The target was a C-type lectin domain-containing protein from Percomorphaceae.

Target sequence: MKTLTVTALLCAIMALTGAAERHLVKRSLLEMTWGKAEKNCLSLGGHLASVHSVLEYHDIQKAIISSSFHHPTTWIGGSDAQEEKQWFWSDGTRFDYTNWANGEPNSLAGHQHCIQMNFGDAKAWDDGNCLNKRPSICAQ

Starting nanobody, numbered sequentially along its chain: QVQLQESGGGLVQAGGSLRLSCAASGSLSNVNLAGWYRQAPGKQREFVAISENGETIYAGSVKGRFTISRDNAKNTVYLQMNSLEPEDTAVYYCNVGVGFDSYWGQGTQVTVSA

Here is the predicted structure of the unmutated complex.
Amino acid sequence: MKTLTVTALLCAIMALTGAAERHLVKRSLLEMTWGKAEKNCLSLGGHLASVHSVLEYHDIQKAIISSSFHHPTTWIGGSDAQEEKQWFWSDGTRFDYTNWANGEPNSLAGHQHCIQMNFGDAKAWDDGNCLNKRPSICAQ
Amino acid sequence: QVQLQESGGGLVQAGGSLRLSCAASGSLSNVNLAGWYRQAPGKQREFVAISENGETIYAGSVKGRFTISRDNAKNTVYLQMNSLEPEDTAVYYCNVGVGFDSYWGQGTQVTVSA
Repeated sequence: MKTLTVTALLCAIMALTGAAERHLVKRSLLEMTWGKAEKNCLSLGGHLASVHSVLEYHDIQKAIISSSFHHPTTWIGGSDAQEEKQWFWSDGTRFDYTNWANGEPNSLAGHQHCIQMNFGDAKAWDDGNCLNKRPSICAQ
Repeated sequence: QVQLQESGGGLVQAGGSLRLSCAASGSLSNVNLAGWYRQAPGKQREFVAISENGETIYAGSVKGRFTISRDNAKNTVYLQMNSLEPEDTAVYYCNVGVGFDSYWGQGTQVTVSA
């Protein structure tokens, strides 16, 4: 009798039964404007990711790096487009954590209203033009 | 639930071609992402080709040589691999996404000899 390891048996059972891997965050590699990225996340049943702690930020970074060795500048759900300096997460959660890069947000001429992560050497946050096309992170 | 079964792998000489198939047990109409990943021995799994929202994205090492496609009537995702190189040797995995759910096949071995 051939004996499979417990790990190999579990993997085979998942493939045979069609069981899903459920993820809390999901990266989109397609470059989209911030607004289109949010609509894409909504179509998946989530929002652009909010960030509320350093641990949560590291989990998002792990999701970005898992399929490539790059840290691309990436949309997350923060915006102050309704009122300058009044930051909101698109998922409606409290804006209670920041990871701004040095000198950010600078809101160049009042036209940079969306948060992109992985900015600069520190891979922190910058406010960017919401019409720029970036990959994005969705969260549920 | 979606069950995926890859086929079409095998041994091929450098410069040759293979077409991988990934047959799904159900309709692909609600699949927002389909893709191929590969894992060589001792290396991390890496993306090869992804089709998302009607757009395709390729890893730099395969761009111009590999083509992802799908046939919804047959519930099948394909990877056409041309101009194969020994560095393409790996187990190739099919992946589909429905919302935040991800489904994987068991993989098919591709071996490219010099």

Every structure and every effect on binding reported here came from computation, and none from experiment.

## Variant 1: S102E

We begin in the binder's CDR3, where S102E replaced a serine whose backbone hydrogen-bonded to the backbone of target Glu21. The model suggested that affinity stayed about where it was, so the starting design remained our baseline, the best design so far. Glu102 found no steady partner, and the pose shifted. Binder Phe47 gained a contact with target Leu29, perhaps offsetting contacts lost at target His23 and Leu30.

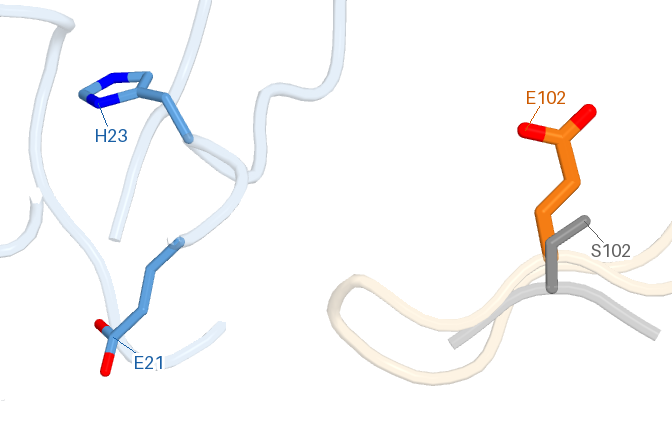
S102E is shown with the old side chain in gray, the new one in orange, and target Glu21 and His23 in blue. Only one of the repeated predictions is pictured each time, with dashes for its possible hydrogen bonds; some don't hold up in repeat predictions, and the text doesn't count them.

## Variant 2: S102K

S102K gave the same position, beside target Glu21, a positive charge. Versus the baseline, this variant was predicted to bind worse. The model could not place the binder reliably, so we had no contacts to explain the loss.

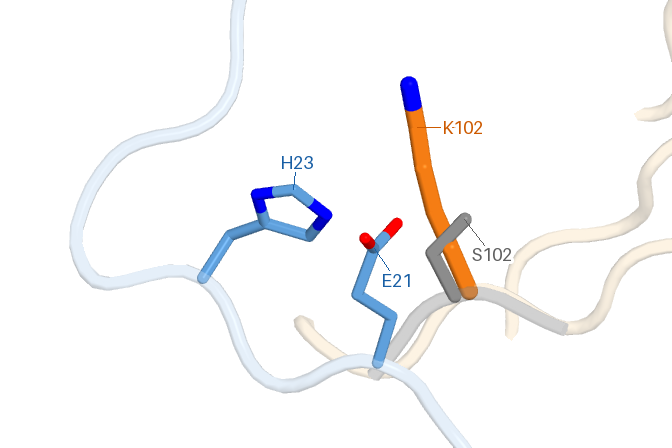
S102K is shown with target Glu21 and His23.

## Variant 3: G99L

G99L added a leucine side chain to a CDR3 glycine whose backbone hydrogen-bonded to target Lys26. The prediction was that the target would find this binder a looser partner. No dependable pose emerged; one possibility was that the loop had no room for leucine.

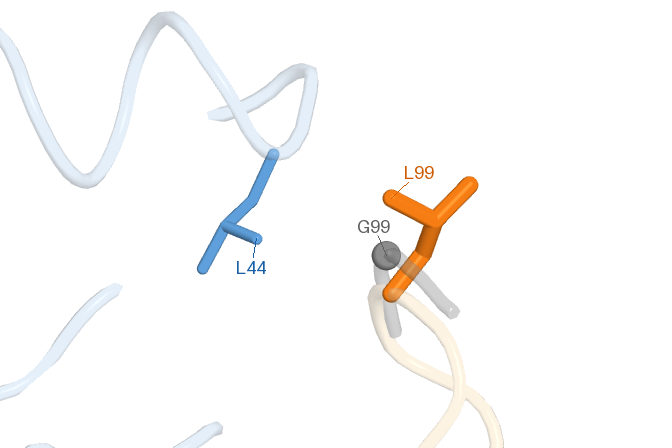
G99L appears beside target Leu44.

## Variant 4: G99T

What about something smaller and polar at that backbone contact with target Lys26? With G99T in place, predicted binding fell. The pose was again uncertain, but the result suggested that the trouble went beyond leucine's size or greasiness.

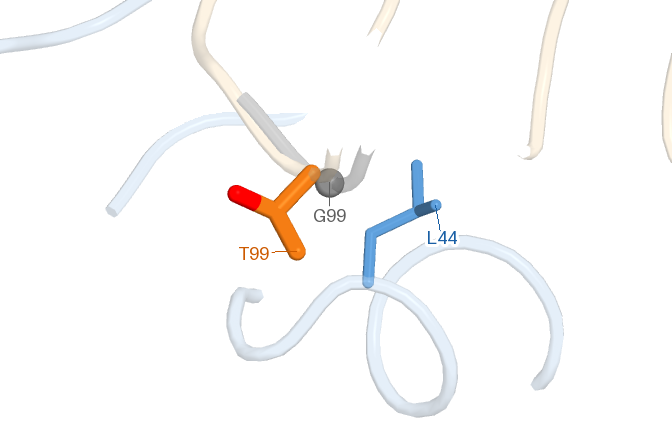
G99T appears beside target Leu44.

## Variant 5: G99M

G99M exchanged the glycine bonded to target Lys26 for flexible, unbranched methionine. The model suggested that this left affinity lower than before, and it offered no trustworthy pose. Three different side chains had now done harm, so the loop may have needed glycine's compactness or its unusual backbone freedom.

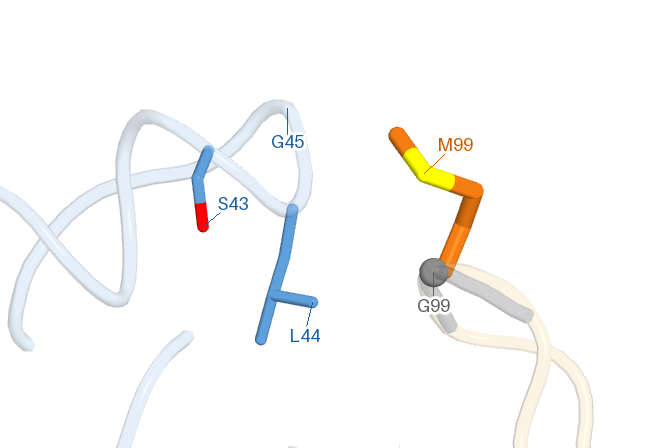
G99M is drawn with target Ser43, Leu44 and Gly45.

## Variant 6: S102D

Back at binder Ser102, the backbone partner of target Glu21, S102D introduced a short acid. In the model, it bound about as well as the baseline, which stayed unchanged. Asp102 formed a salt bridge with target Lys26 in a shifted pose, and binder Phe47 reached target Leu29. Contacts were lost at target Ala20, His23 and Leu30, however, so gains and losses plausibly cancelled.

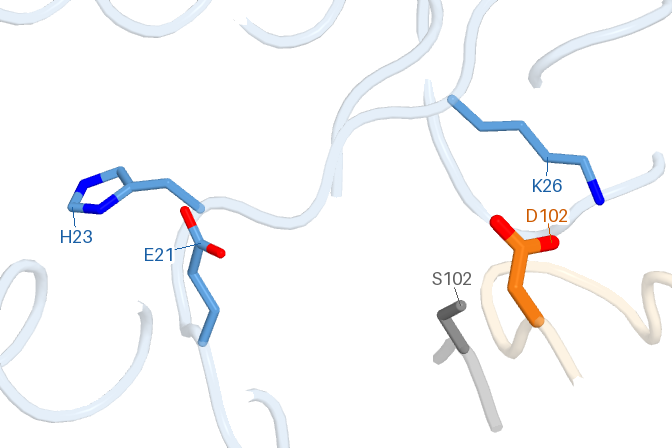
S102D is drawn with target Glu21, His23 and Lys26.

## Variant 7: F100D

F100D put aspartate in place of a CDR3 phenylalanine that lay against target Val25, Lys26, Leu44, Gly46, Cys138, Ala139 and Gln140, and shared a backbone hydrogen bond with His23. The mutation was predicted to make the binder a far looser partner. No convincing pose remained. A small, charged group probably could not fill the ring's space, and would have been costly to bury away from water.

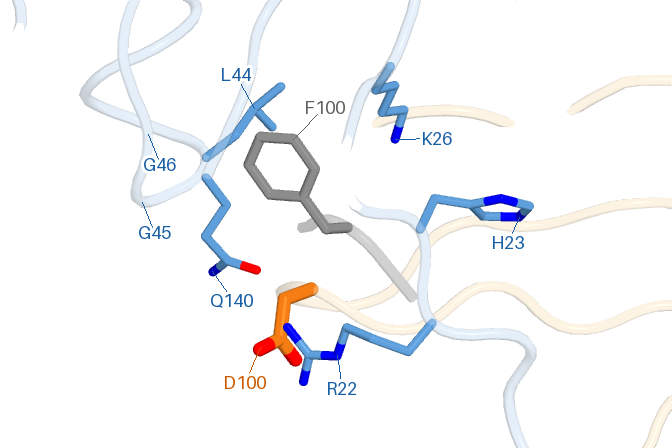
F100D is overlaid on the earlier design's pose, among target residues including Lys26, Leu44, Gly46 and Gln140.

## Variant 8: L33Q

Now to CDR1, where L33Q replaced a leucine that had no steady contact with the target. With glutamine in place, predicted binding rose, and this became the baseline. Gln33 rested against target Lys26 and hydrogen-bonded to the backbone of Arg27. The likely advantage was its amide, which can satisfy a strand's polar backbone as leucine cannot. Elsewhere, binder Phe47 met target Leu29, while binder Glu52 and Asn53 let go of target Leu30.

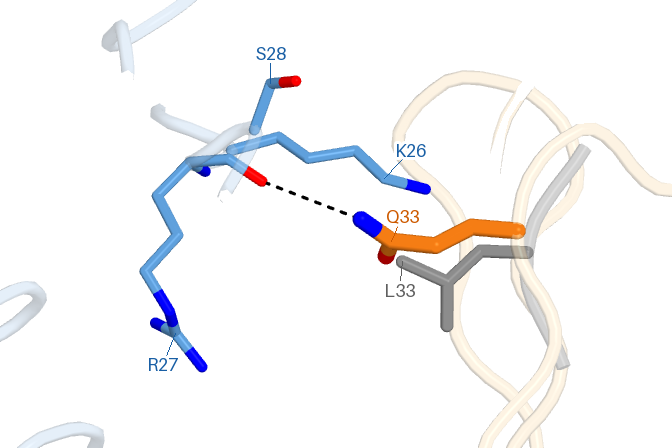
L33Q is shown with target Lys26, Arg27 and Ser28.

## Variant 9: Q33Y

Q33Y swapped that glutamine, with its contacts to target Lys26 and Arg27, for an aromatic residue. Modelled affinity came out lower, so Gln33 stayed. Tyrosine only grazed Lys26 and lacked the backbone hydrogen bond, suggesting that a rigid ring could not position its polar group as glutamine had. Binder Phe100 picked up target Leu24, but binder Trp104 lost its hydrogen bond to target Glu21.

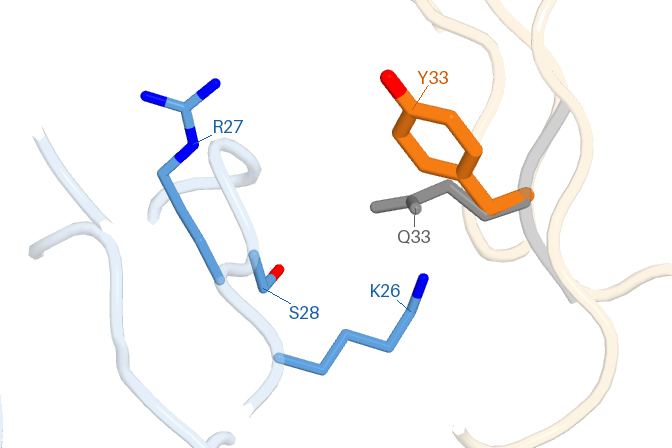
Q33Y is shown with target Lys26, Arg27 and Ser28.

## Variant 10: S102K

S102K came up again, now alongside Gln33, with binder Ser102 still bonded to the backbone of target Glu21. Versus the baseline, it was predicted to bind worse. Lys102 kept that bond and leaned on target His23, while binder Phe47 lost target Leu29. A positive charge may have been unwelcome near the target's basic residues, though the contacts did not establish that.

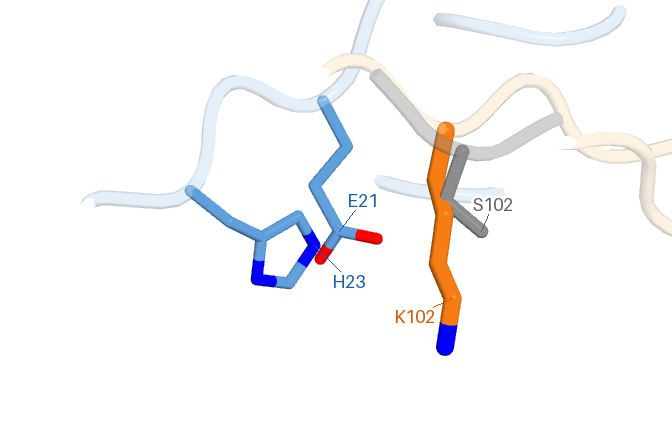
S102K appears with target Glu21 and His23.

## Variant 11: N32D

N32D turned a CDR1 asparagine that touched target Leu44 into an acid of nearly the same shape. The target was predicted to find this binder a tighter partner, and the mutation joined L33Q in the baseline. Asp32 made a salt bridge with target Lys26, a likely source of the gain.

The pose also moved. Binder Tyr37 reached target Ile65, and binder Glu52 and Asn53 returned to target Leu30, while CDR3 gave up contacts with target Ala20, Arg22 and His23. Recall that Asp102 had bridged to the same lysine without a net benefit, so where the charge sat seemed to matter.

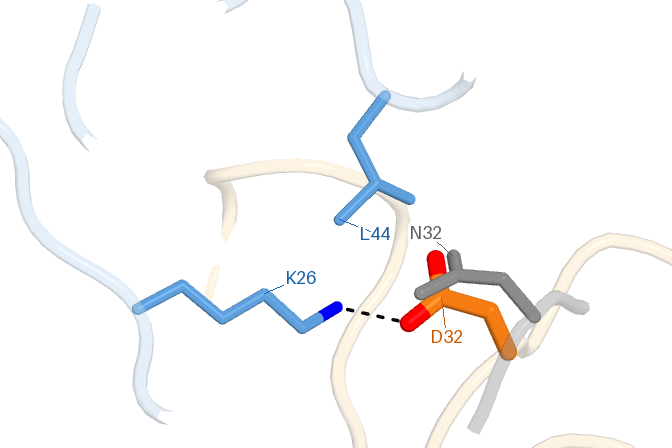
N32D is drawn with target Lys26 and Leu44.

## Variant 12: S102E

S102E was then repeated on this baseline, where binder Ser102 no longer had a steady target partner. With glutamate in place, computed binding stayed about level, and the serine was retained. Glu102 made no lasting contact either, presumably because the position now lay outside the working interface.

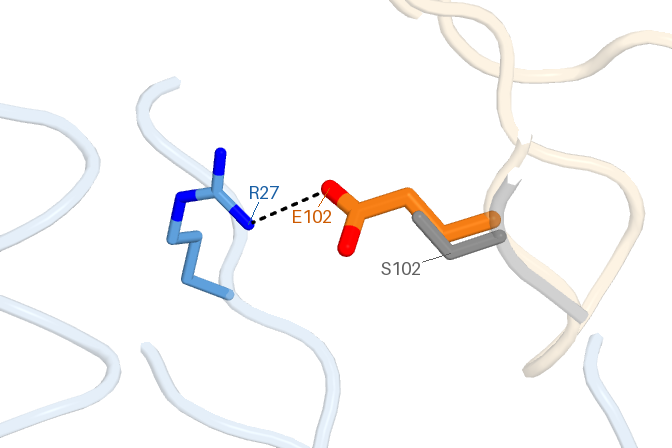
S102E is drawn with target Arg27.

## Variant 13: I50M

In CDR2, I50M changed an isoleucine that packed against target Leu29. The model suggested that affinity remained about where it was, and the mutation was not kept. Met50 touched the same leucine, so one hydrophobic side chain apparently stood in for another.

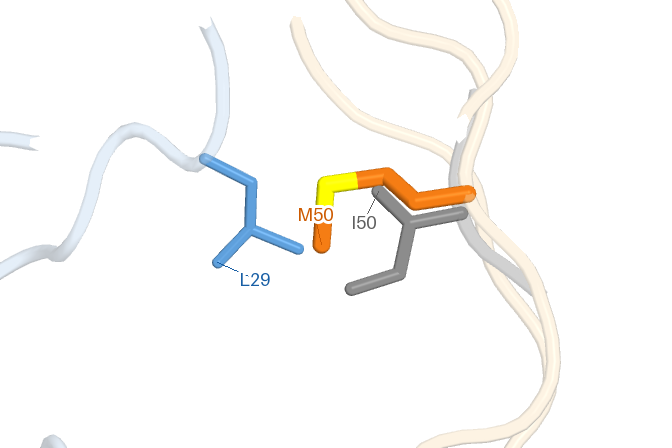
I50M is shown beside target Leu29.

## Variant 14: I50L

I50L moved the branch point of that same isoleucine facing target Leu29. Against the baseline, it was predicted to bind about equally well, so Ile50 stayed. Leucine preserved the contact, which suggested that this spot tolerated several nonpolar shapes.

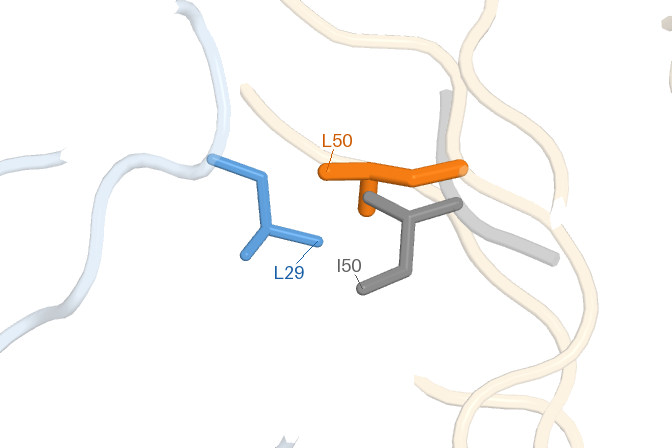
I50L is shown beside target Leu29.

## Variant 15: E52V

E52V replaced a CDR2 glutamate that lay against target Ser28 and Leu30 and hydrogen-bonded to Ser28 and the backbone of Leu29. Here the prediction was for a far looser partner. The model settled on no reliable pose. Valine's side chain is short and cannot form hydrogen bonds, so the binder had probably lost a polar anchor.

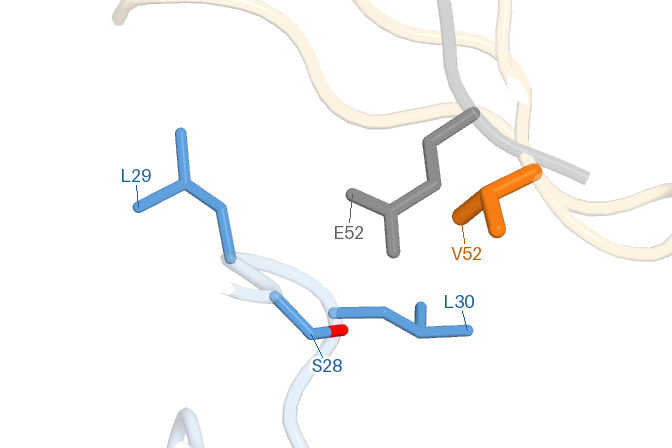
E52V appears with target Ser28, Leu29 and Leu30.

## Variant 16: V31A

V31A trimmed a CDR1 valine that made no consistent contact with the target. With alanine in place, predicted binding rose, and the mutation entered the baseline. Ala31 had no steady partner either, and binder Asn53 lost its contact with target Leu30, so the contacts did not explain the gain. An effect on the loop carrying Asp32 and Gln33 was only a guess.

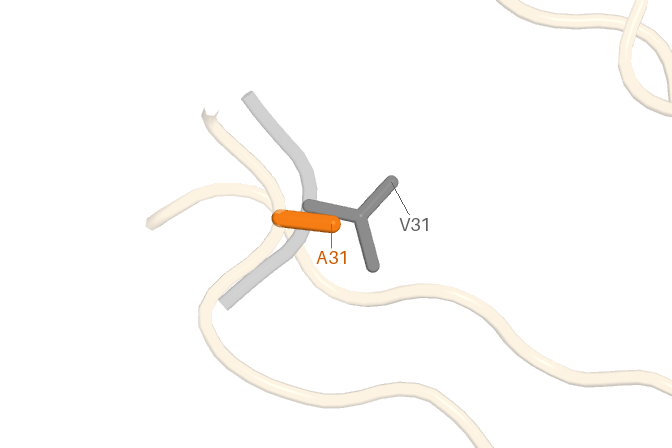
V31A is shown with no target residue near enough to draw.

## Variant 17: I50M

I50M returned, now alongside Ala31, with binder Ile50 still resting on target Leu29. The model suggested that it left affinity higher than before, and it was carried forward. Met50 kept the Leu29 contact, and binder Glu52 gained a hydrogen bond to the backbone of target Leu30. Flexible methionine may have let its neighbor settle more favorably. The same mutation had been neutral with Val31, so its value seemed to depend on context.

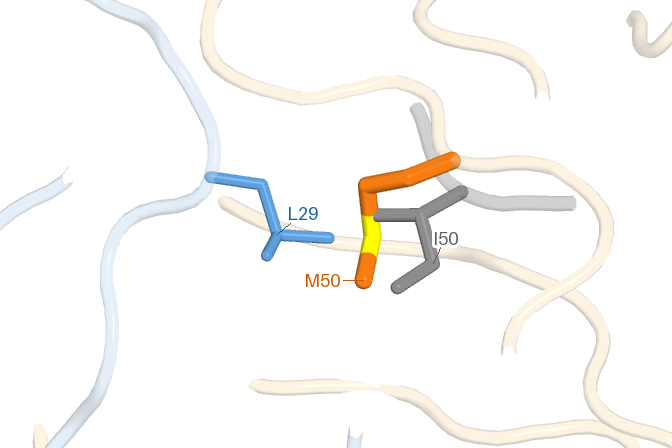
I50M appears next to target Leu29.

## The resulting design and what the target favored

The best design combined V31A, N32D, L33Q and I50M. It was predicted to bind far better than the starting nanobody, although confidence in its modelled interface was only moderate.

Final sequence: QVQLQESGGGLVQAGGSLRLSCAASGSLSNADQAGWYRQAPGKQREFVAMSENGETIYAGSVKGRFTISRDNAKNTVYLQMNSLEPEDTAVYYCNVGVGFDSYWGQGTQVTVSA

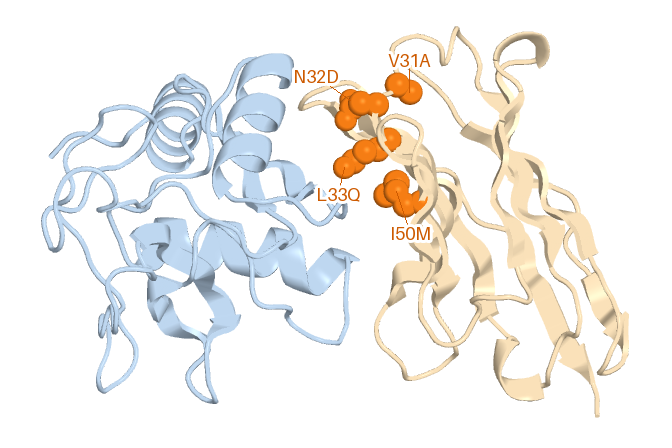
The whole final complex is shown with the target in pale blue, the binder in pale orange, and the mutated side chains as orange spheres.

So what should you take away? The predictions favored a binder that gripped the target from Lys26 to Leu30. In CDR1, that meant an acid at position 32 to pair with target Lys26, and glutamine at 33 to reach the backbone of target Arg27. In CDR2, it meant glutamate at 52, hydrogen-bonded to target Ser28 and the backbone beyond it, with the binder's hydrophobic Phe47, Met50 and Ile57 gathered on target Leu29. In CDR3, it meant glycine at 99 and a broadly packed phenylalanine at 100. Alanine at binder position 31 was preferred to valine, for reasons that remained unclear.

On the binder, the predictions argued against adding a side chain at 99, trading the ring at 100 for an acid, or removing the hydrogen-bonding group at 52. They also disfavored tyrosine at 33 and lysine at 102, a position where acids brought no net gain.